# Shaping a minibinder for an Hsp90 activator homologue

This site posed a mixed chemical problem: its aromatic rings offered nonpolar surface, but they lay among acidic and basic side chains that are costly to bury without partners. The target was the Activator of Hsp90 ATPase homologue 1/2-like C-terminal domain-containing protein from Bacilli.

Target sequence: MLATIKKLNDVPVAVFEREMKHSPKEVWDYLTENDKLKQWFSELEVKSLEKGGHILFDFQDGNYEKMEILDVKMEEVLEFVWPPKNTVRFELNDKDGHCQLIFKQFLYEITEHTAKDLAGWHVCLQVIETLLNGEEVKDRKASWERVYPKYVEVVKPYLTASI

Starting minibinder, 69 residues: MELTPEEKIKAEKERQIRILARPPYPPGNPTEEEIARYKELVRLMREYLEKNPDANYDDFKALLRKLTQ

Backbone model:
Amino acid sequence: MLATIKKLNDVPVAVFEREMKHSPKEVWDYLTENDKLKQWFSELEVKSLEKGGHILFDFQDGNYEKMEILDVKMEEVLEFVWPPKNTVRFELNDKDGHCQLIFKQFLYEITEHTAKDLAGWHVCLQVIETLLNGEEVKDRKASWERVYPKYVEVVKPYLTASI
Amino acid sequence: MELTPEEKIKAEKERQIRILARPPYPPGNPTEEEIARYKELVRLMREYLEKNPDANYDDFKALLRKLTQ
Repeated sequence: MLATIKKLNDVPVAVFEREMKHSPKEVWDYLTENDKLKQWFSELEVKSLEKGGHILFDFQDGNYEKMEILDVKMEEVLEFVWPPKNTVRFELNDKDGHCQLIFKQFLYEITEHTAKDLAGWHVCLQVIETLLNGEEVKDRKASWERVYPKYVEVVKPYLTASI
Repeated sequence: MELTPEEKIKAEKERQIRILARPPYPPGNPTEEEIARYKELVRLMREYLEKNPDANYDDFKALLRKLTQ
């Protein structure tokens, strides 16, 4: 299911929703424990899991981006900077022992990378669920290529609006 | 040792270039091809910056659009 873009306080926000047959704690561990996090987003490393802490993004060229953690509520909320000027937020809700995961990207800036990022997050959420189910992740790139043109269309009105 | 104001400005522009040029995702290991493409884009955009020291973020966005047509 594709993300929808909504306005929250005049900010465009891409909203993804997933229902996972796993507890909020199990999902939380995949967001915050580095050995699990790296299975679905290998460039990320949590360095300190607290408000004002940070997550590193490894560009794999000797450079890193330090992404500040803006909010943490254990097993419920993780929010951090998504460079250059955006933020991302995971919200986990307990629904009778299953997790409703709501992922938001706050689009303070929309660039040529935005549709690629949204397609990437779409696939990341699929991969997290696949890993939680104990299944093999297959064809991530093919999945990304399938959804990327759809996210180009989702983002397109917002790219041309600034002209 | 502290960077000069000019060095800080250049470092920030190089950071902007990396953020713009990065692979679209890799949940997991980016391919060698994806890494090579990122590095080539960074090289081209840094070369542009050397020839155009006053280039700003909007100039980098326009350059990326041209390079990825």

All structures were predicted, and each effect came from comparing computed interfaces, not from measurement.

The binder had three helices. Initially, its first helix lay against target Phe57, Phe59, Glu65 and Trp82, the following loop reached target Arg140 and Trp144, and its second helix met target Phe59 and Asp61. Each trial applied one or more swaps to the working design, meaning the best binder so far.

## Trial 1: p.Pro24Val

With p.Pro24Val built in, the binder was predicted to be a tighter partner for the target. At the end of helix 1, proline had rested on target Lys116, whereas valine only grazed target Asp117. Nearby, binder Pro26 gained target Trp144, and the binder's Asn29 backbone bonded to target Ser42. Removing proline's constraint may have let the loop settle. The swap was kept.

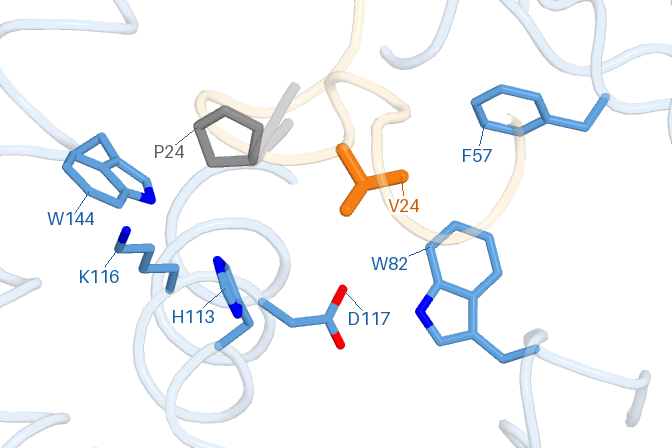
The p.Pro24Val swap, old side chain gray and new orange, with target residues including Lys116 and Asp117 in blue. Only one of the repeated predictions is pictured each time, with dashes for its possible hydrogen bonds; the text follows the consensus of the predictions, so the two can differ.

## Trial 2: p.Asn29Phe/p.Lys39Arg/p.Val42Arg

Judged against the working design, these swaps diminished predicted binding. In the loop, Phe29 traded asparagine's hydrogen bonds for packing on target Gln39, Trp40 and Ser42. In helix 2, Arg39 left target Asp61 and Arg42 formed a salt bridge with it, while binder Tyr38 lost its hydrogen bond there. Competition for that carboxylate was a possible cause. The set was dropped.

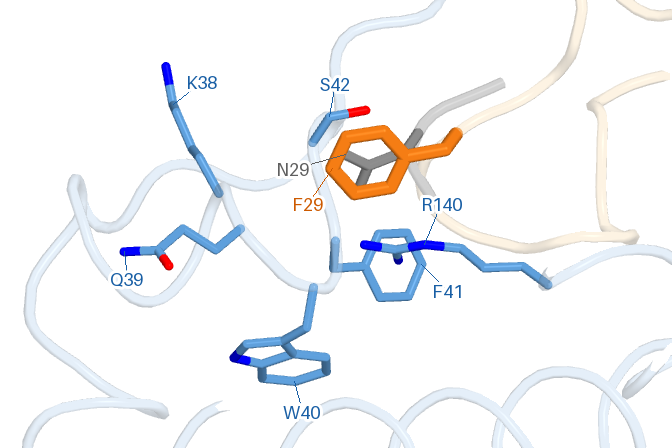
The p.Asn29Phe swap beside target Gln39, Trp40, Ser42 and Arg140.

## Trial 3: p.Arg22Phe/p.Tyr25Phe/p.Asn29Phe

Computed scoring placed this trio about level with the working design, which stayed. In helix 1, Phe22 held target Phe57 and Phe59 but lost target Trp82 and the hydrogen bond to Pro83. Binder Phe25 preserved tyrosine's contacts, and Phe29 again covered target Gln39 and Trp40. Gains and losses may have cancelled.

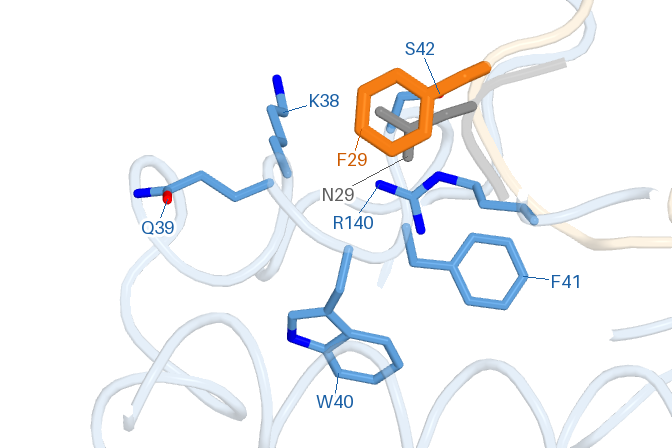
The p.Asn29Phe swap with target Lys38 through Ser42 and Arg140.

## Trial 4: p.Arg15His/p.Tyr25Gln

Introducing this pair gave the target a far looser predicted partner. In helix 1, His15 replaced a salt bridge to target Glu65 with a hydrogen bond. In the loop, Gln25 retained target Trp144 but lost target Lys116. Giving up either the charge pair or the aromatic ring could have hurt, and neither swap was kept.

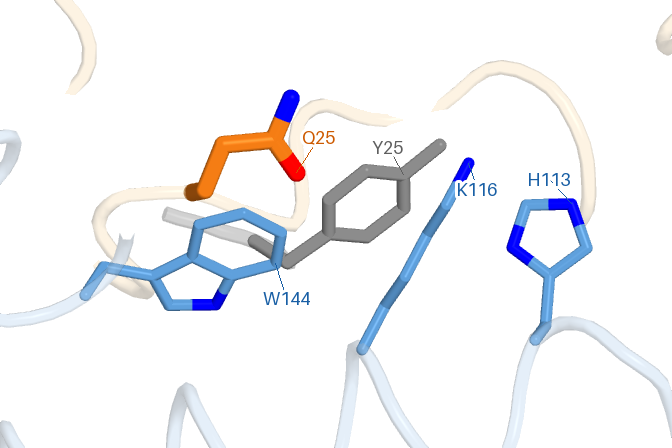
The p.Tyr25Gln swap near target His113, Lys116 and Trp144.

## Trial 5: p.Arg22Glu/p.Tyr38His/p.Arg65Lys

Relative to the working design, these swaps greatly reduced modelled binding and were discarded. Binder Glu22 put a negative charge near target Glu43 and lost target Phe59 and Trp82. Binder His38 lost tyrosine's hold on target Asp61 and scarcely reached Phe59, while Lys65 in helix 3 still met target Glu112. Repulsion and lost packing were the likely costs.

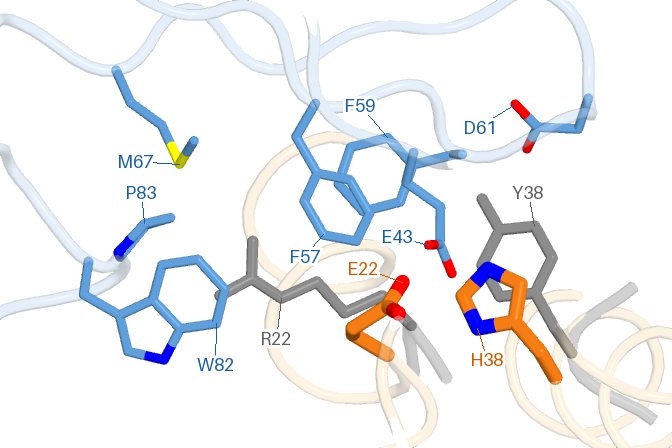
The p.Arg22Glu/p.Tyr38His swaps among target Glu43, Phe57, Phe59, Asp61 and Trp82.

## Trial 6: p.Val42Arg

The prediction ranked p.Val42Arg below the working design. Valine had made no lasting contact, and arginine added a salt bridge to target Asp61 and a hydrogen bond to the target's Phe59 backbone. However, binder Tyr38 lost both of those residues. The new bonds apparently displaced a more useful neighbour, so valine stayed.

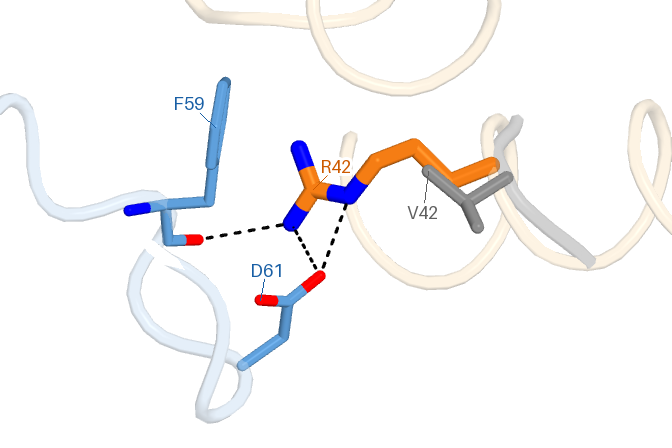
The p.Val42Arg swap beside target Phe59 and Asp61.

## Trial 7: p.Arg18Lys/p.Gly28Arg

Carrying these swaps, the binder was expected to be a much looser partner. In helix 1, Lys18 kept target Phe59 but lost Asn63. Binder Arg28, like glycine, only skimmed the target, but neighbouring Pro27 lost target Gly120 and Cys124. A side chain may have distorted a loop that suited glycine. Both swaps were dropped.

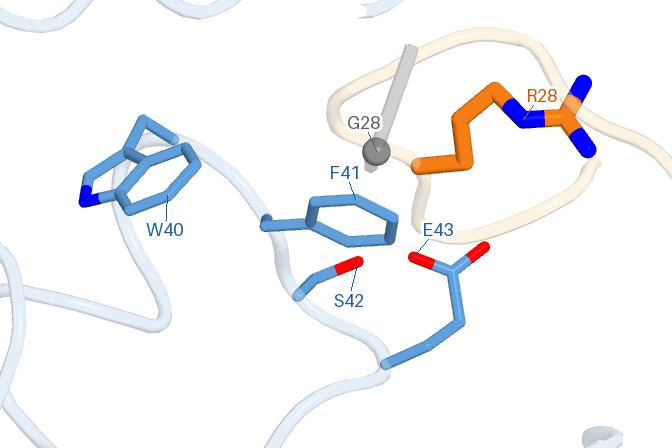
The p.Gly28Arg swap beside target Trp40, Phe41, Ser42 and Glu43.

## Trial 8: p.Arg18Thr/p.Lys61Arg

Compared with the working design, this pair sharply weakened predicted binding and was set aside. The short binder Thr18 kept target Phe59 but no longer reached Asn63. In helix 3, Arg61 moved lysine's salt bridge from target Glu109 to Glu112, and binder Arg22 also lost target Trp82. The two swaps' shares could not be separated.

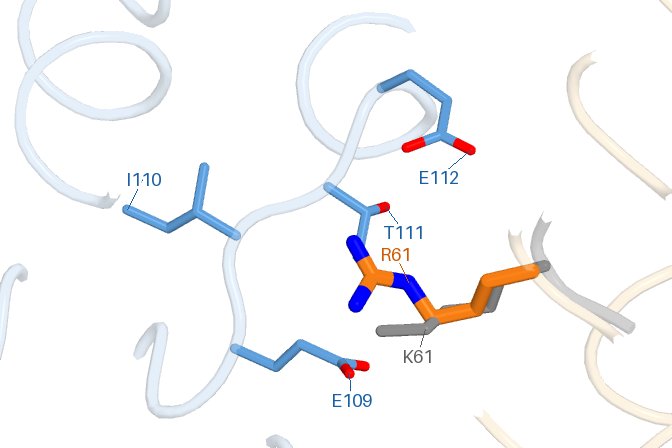
The p.Lys61Arg swap near target Glu109, Thr111 and Glu112.

## Trial 9: p.Arg15Met/p.Val24Tyr/p.Gly28Met

Modelling put this combination far below the working design. Neutral binder Met15 gave up the salt bridge to target Glu65 and lay on target Phe59. Binder Tyr24 only brushed target Trp144, and Met28 leaned on target Arg140. The whole binder shifted, perhaps from losing a charged anchor while gaining bulk around the loop. Nothing was retained.

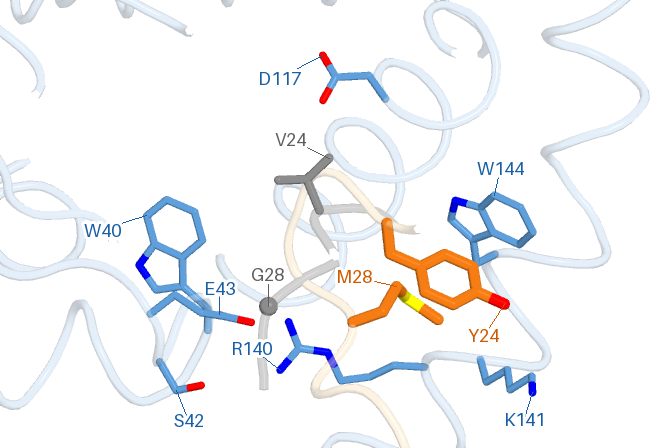
The p.Val24Tyr/p.Gly28Met swaps near target Ser42, Asp117, Arg140 and Trp144.

## Trial 10: p.Pro23Ser/p.Arg65Lys

Engineering in this pair yielded a tighter predicted partner. Late in helix 1, Ser23 lightly touched target His113, where proline had made no stable contact, and binder Lys65 kept target Glu112. Binder Arg22 exchanged target Trp82 and Pro83 for a salt bridge with Glu43. Binder Val24 gained target His113 and Pro27 gained target Trp82, although Tyr25 lost target Trp144. Proline removal plausibly allowed this rearrangement, but neither swap was tested alone. Both were carried forward.

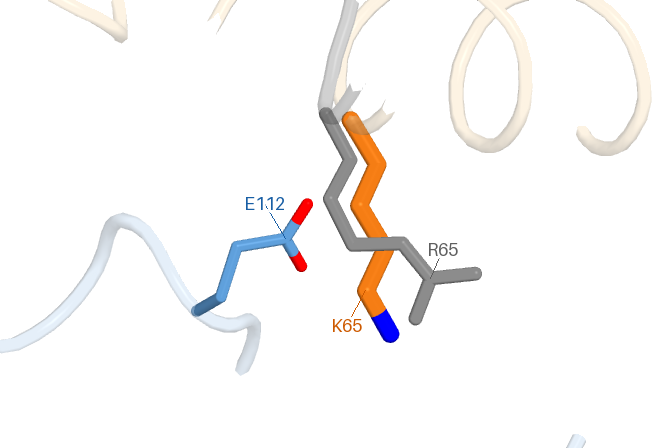
The p.Arg65Lys swap beside target Glu112.

## Trial 11: p.Arg18His/p.Lys39Ala

Set against the working design, these swaps left predicted binding about the same and were not adopted. Binder His18 preserved packing on target Phe59 and Asn63 and added a hydrogen bond to Asp61. Binder Ala39 surrendered lysine's contacts with target Gln60 and Asp61. Either the changes offset each other or neither mattered much.

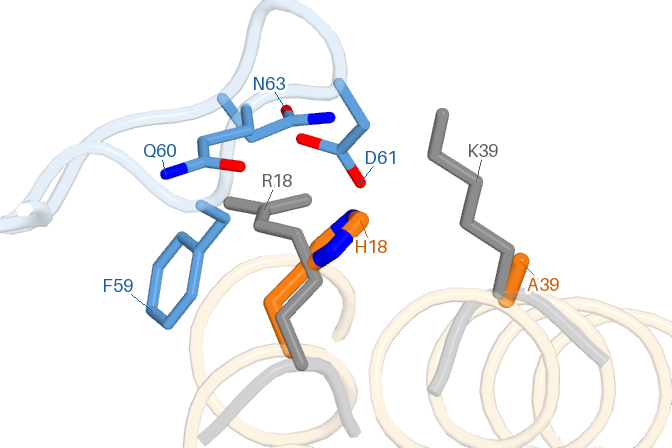
The p.Arg18His/p.Lys39Ala swaps around target Phe59, Gln60, Asp61 and Asn63.

## Trial 12: p.Arg18Asn/p.Pro26Trp

Computed scoring placed this pair below the working design. Binder Asn18 still met target Phe59 and Asn63. In the loop, Trp26 left target Trp144 for Phe57, Trp82 and Asp117, and binder Lys39 lost its bond to target Gln60. Proline's rigidity may have been worth more than the larger ring's reach. The pair was rejected.

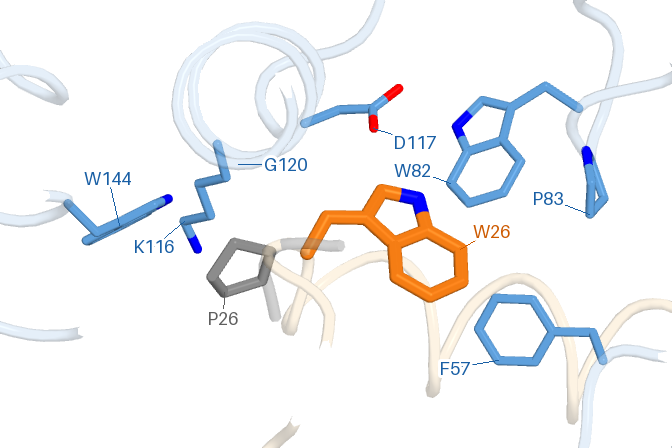
The p.Pro26Trp swap among target Phe57, Trp82, Asp117 and Trp144.

## Trial 13: p.Arg22Lys/p.Pro26Asn/p.Lys39Arg

With these swaps installed, the target was predicted to find the binder a looser partner. Binder Lys22 and Asn26 kept their predecessors' contacts, while Arg39 lost target Asp61. The loop gained hydrogen bonds but lost one to target Gln39, along with packing on target Trp121. These mixed changes offered no clear explanation, and the swaps were dropped.

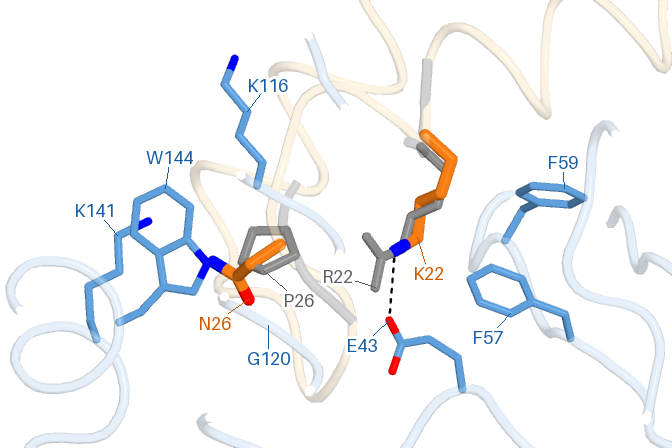
The p.Arg22Lys/p.Pro26Asn swaps near target Glu43, Phe57, Phe59 and Trp144.

## Trial 14: p.Arg15His/p.Ile35Val

Judged against the working design, this pair lowered modelled binding and was not kept. Val35 in helix 2 sat more firmly on target Gln60 than isoleucine had, although binder Lys39 lost its hydrogen bond there. Binder His15 again forfeited the salt bridge to target Glu65, suggesting that mostly neutral histidine was a poor substitute for arginine.

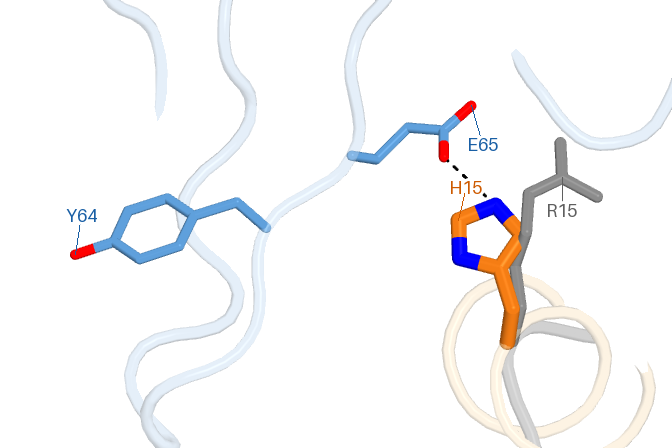
The p.Arg15His swap beside target Tyr64 and Glu65.

## Trial 15: p.Arg22Val/p.Ile35Gln

The calculation ranked these swaps roughly level with the working design, which was retained. Binder Val22 lost the salt bridge to target Glu43 but still covered Phe57 and Phe59. Binder Gln35 added a hydrogen bond to the target's Phe59 backbone, while Lys39 released target Gln60 and Asp61. The bridge seemed dispensable, at least alongside that new bond.

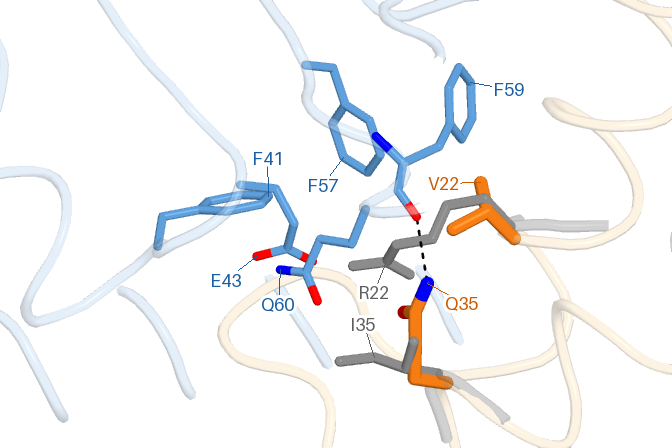
The p.Arg22Val/p.Ile35Gln swaps near target Glu43, Phe57, Phe59 and Gln60.

## Trial 16: p.Lys39Arg

Given p.Lys39Arg alone, the binder was predicted to be an essentially unchanged partner. Arginine maintained the hydrogen bond to the target's Gln60 backbone but lost packing on Asp61, which therefore appeared to contribute little. This hinted that the other swaps drove the declines in trials 2 and 13. Lysine stayed.

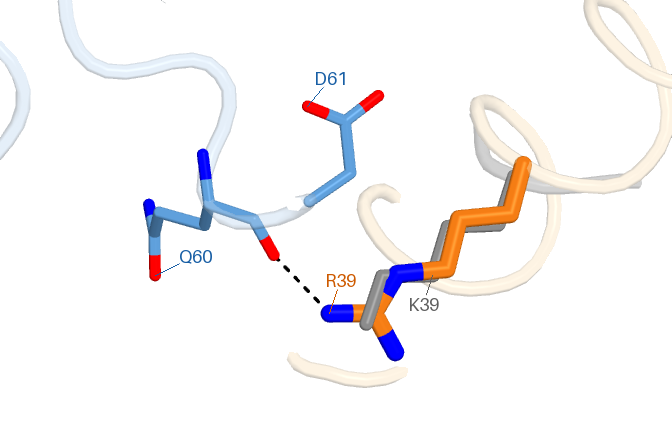
The p.Lys39Arg swap beside target Gln60 and Asp61.

## Trial 17: p.Lys10Leu/p.Asn29Phe/p.Leu63Phe

Compared with the working design, this trio improved predicted binding, and all three swaps were kept. Binder Phe29 replaced hydrogen bonds to the target backbone with packing across target Gln39 through Ser42, still touching Arg140. Binder Gly28 gained backbone hydrogen bonds to target Ser42, and Val24 gained one to target Lys116.

Binder positions 10 and 63, in helices 1 and 3, had no persistent target contact before or after. Phe29 was thus the most visible candidate, but it had also appeared in trials 2 and 3 without a net gain, so its companions or the altered background may have mattered.

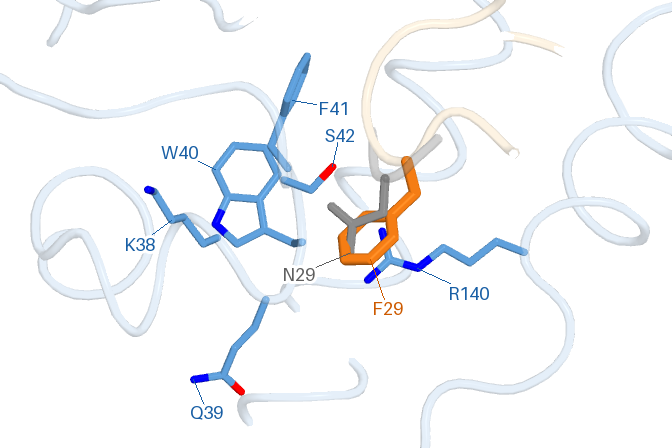
The p.Asn29Phe swap against target Gln39, Trp40, Phe41, Ser42 and Arg140.

## Trial 18: p.Arg15Lys/p.Val24Tyr/p.Pro30His

Modelling placed this set far below the working design, and it was discarded. Binder Lys15 kept the salt bridge to target Glu65, and His30 in the loop still met target Glu43. Binder Tyr24 stayed on target His113 but lost its backbone bond to Lys116, while Gly28 lost its bonds to target Ser42 and Glu43. Added bulk or the missing proline may have pulled the loop out of register.

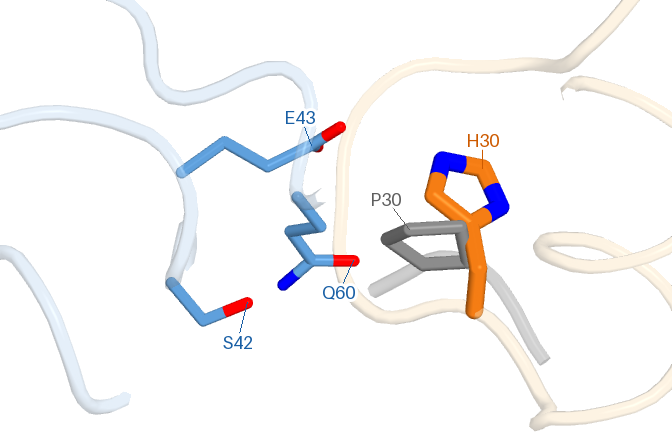
The p.Pro30His swap near target Ser42, Glu43 and Gln60.

## The resulting design

The best design came from trial 17 and carried p.Lys10Leu/p.Pro23Ser/p.Pro24Val/p.Asn29Phe/p.Leu63Phe/p.Arg65Lys. Its interface was confidently predicted and ranked far above the starting one.

Final sequence: MELTPEEKILAEKERQIRILARSVYPPGFPTEEEIARYKELVRLMREYLEKNPDANYDDFKAFLKKLTQ

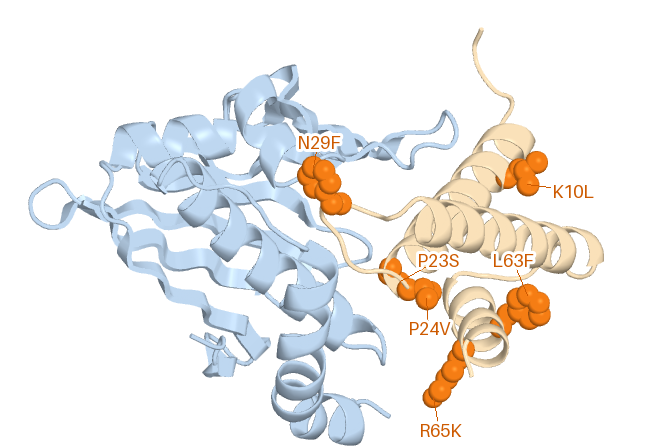
The final complex, target pale blue and binder pale orange, with side chains that differ from the start as orange spheres.

## What this target wanted

The predictions favored a loop lying close against the target. Binder Pro26 met target Trp144, Pro27 met target Phe41 and Trp82, Gly28 paired with the target's Ser42 backbone, and aromatic Phe29 covered target Trp40 and Arg140. Just before the loop, valine was preferred to proline at binder position 24, the only gain isolated to one swap.

The favored helices supplied matching charges: binder Arg15 for target Glu65, Glu34 for target Lys141, and Lys61 for target Glu109. Binder Arg18, Arg22 and Tyr38 surrounded target Phe59, with the tyrosine also bonding to target Asp61, while binder Ile19 and Tyr57 rested on target Pro84. In combination with other swaps, binder position 22 tolerated nonpolar residues, 18 histidine and 39 alanine.

The predictions disfavored arginine at binder position 42, where it appeared to displace Tyr38. On the weaker evidence of combined swaps, they also argued against an acid at 22, tyrosine at 24, large side chains at 28, and replacing binder Arg15, Pro26 or Pro30.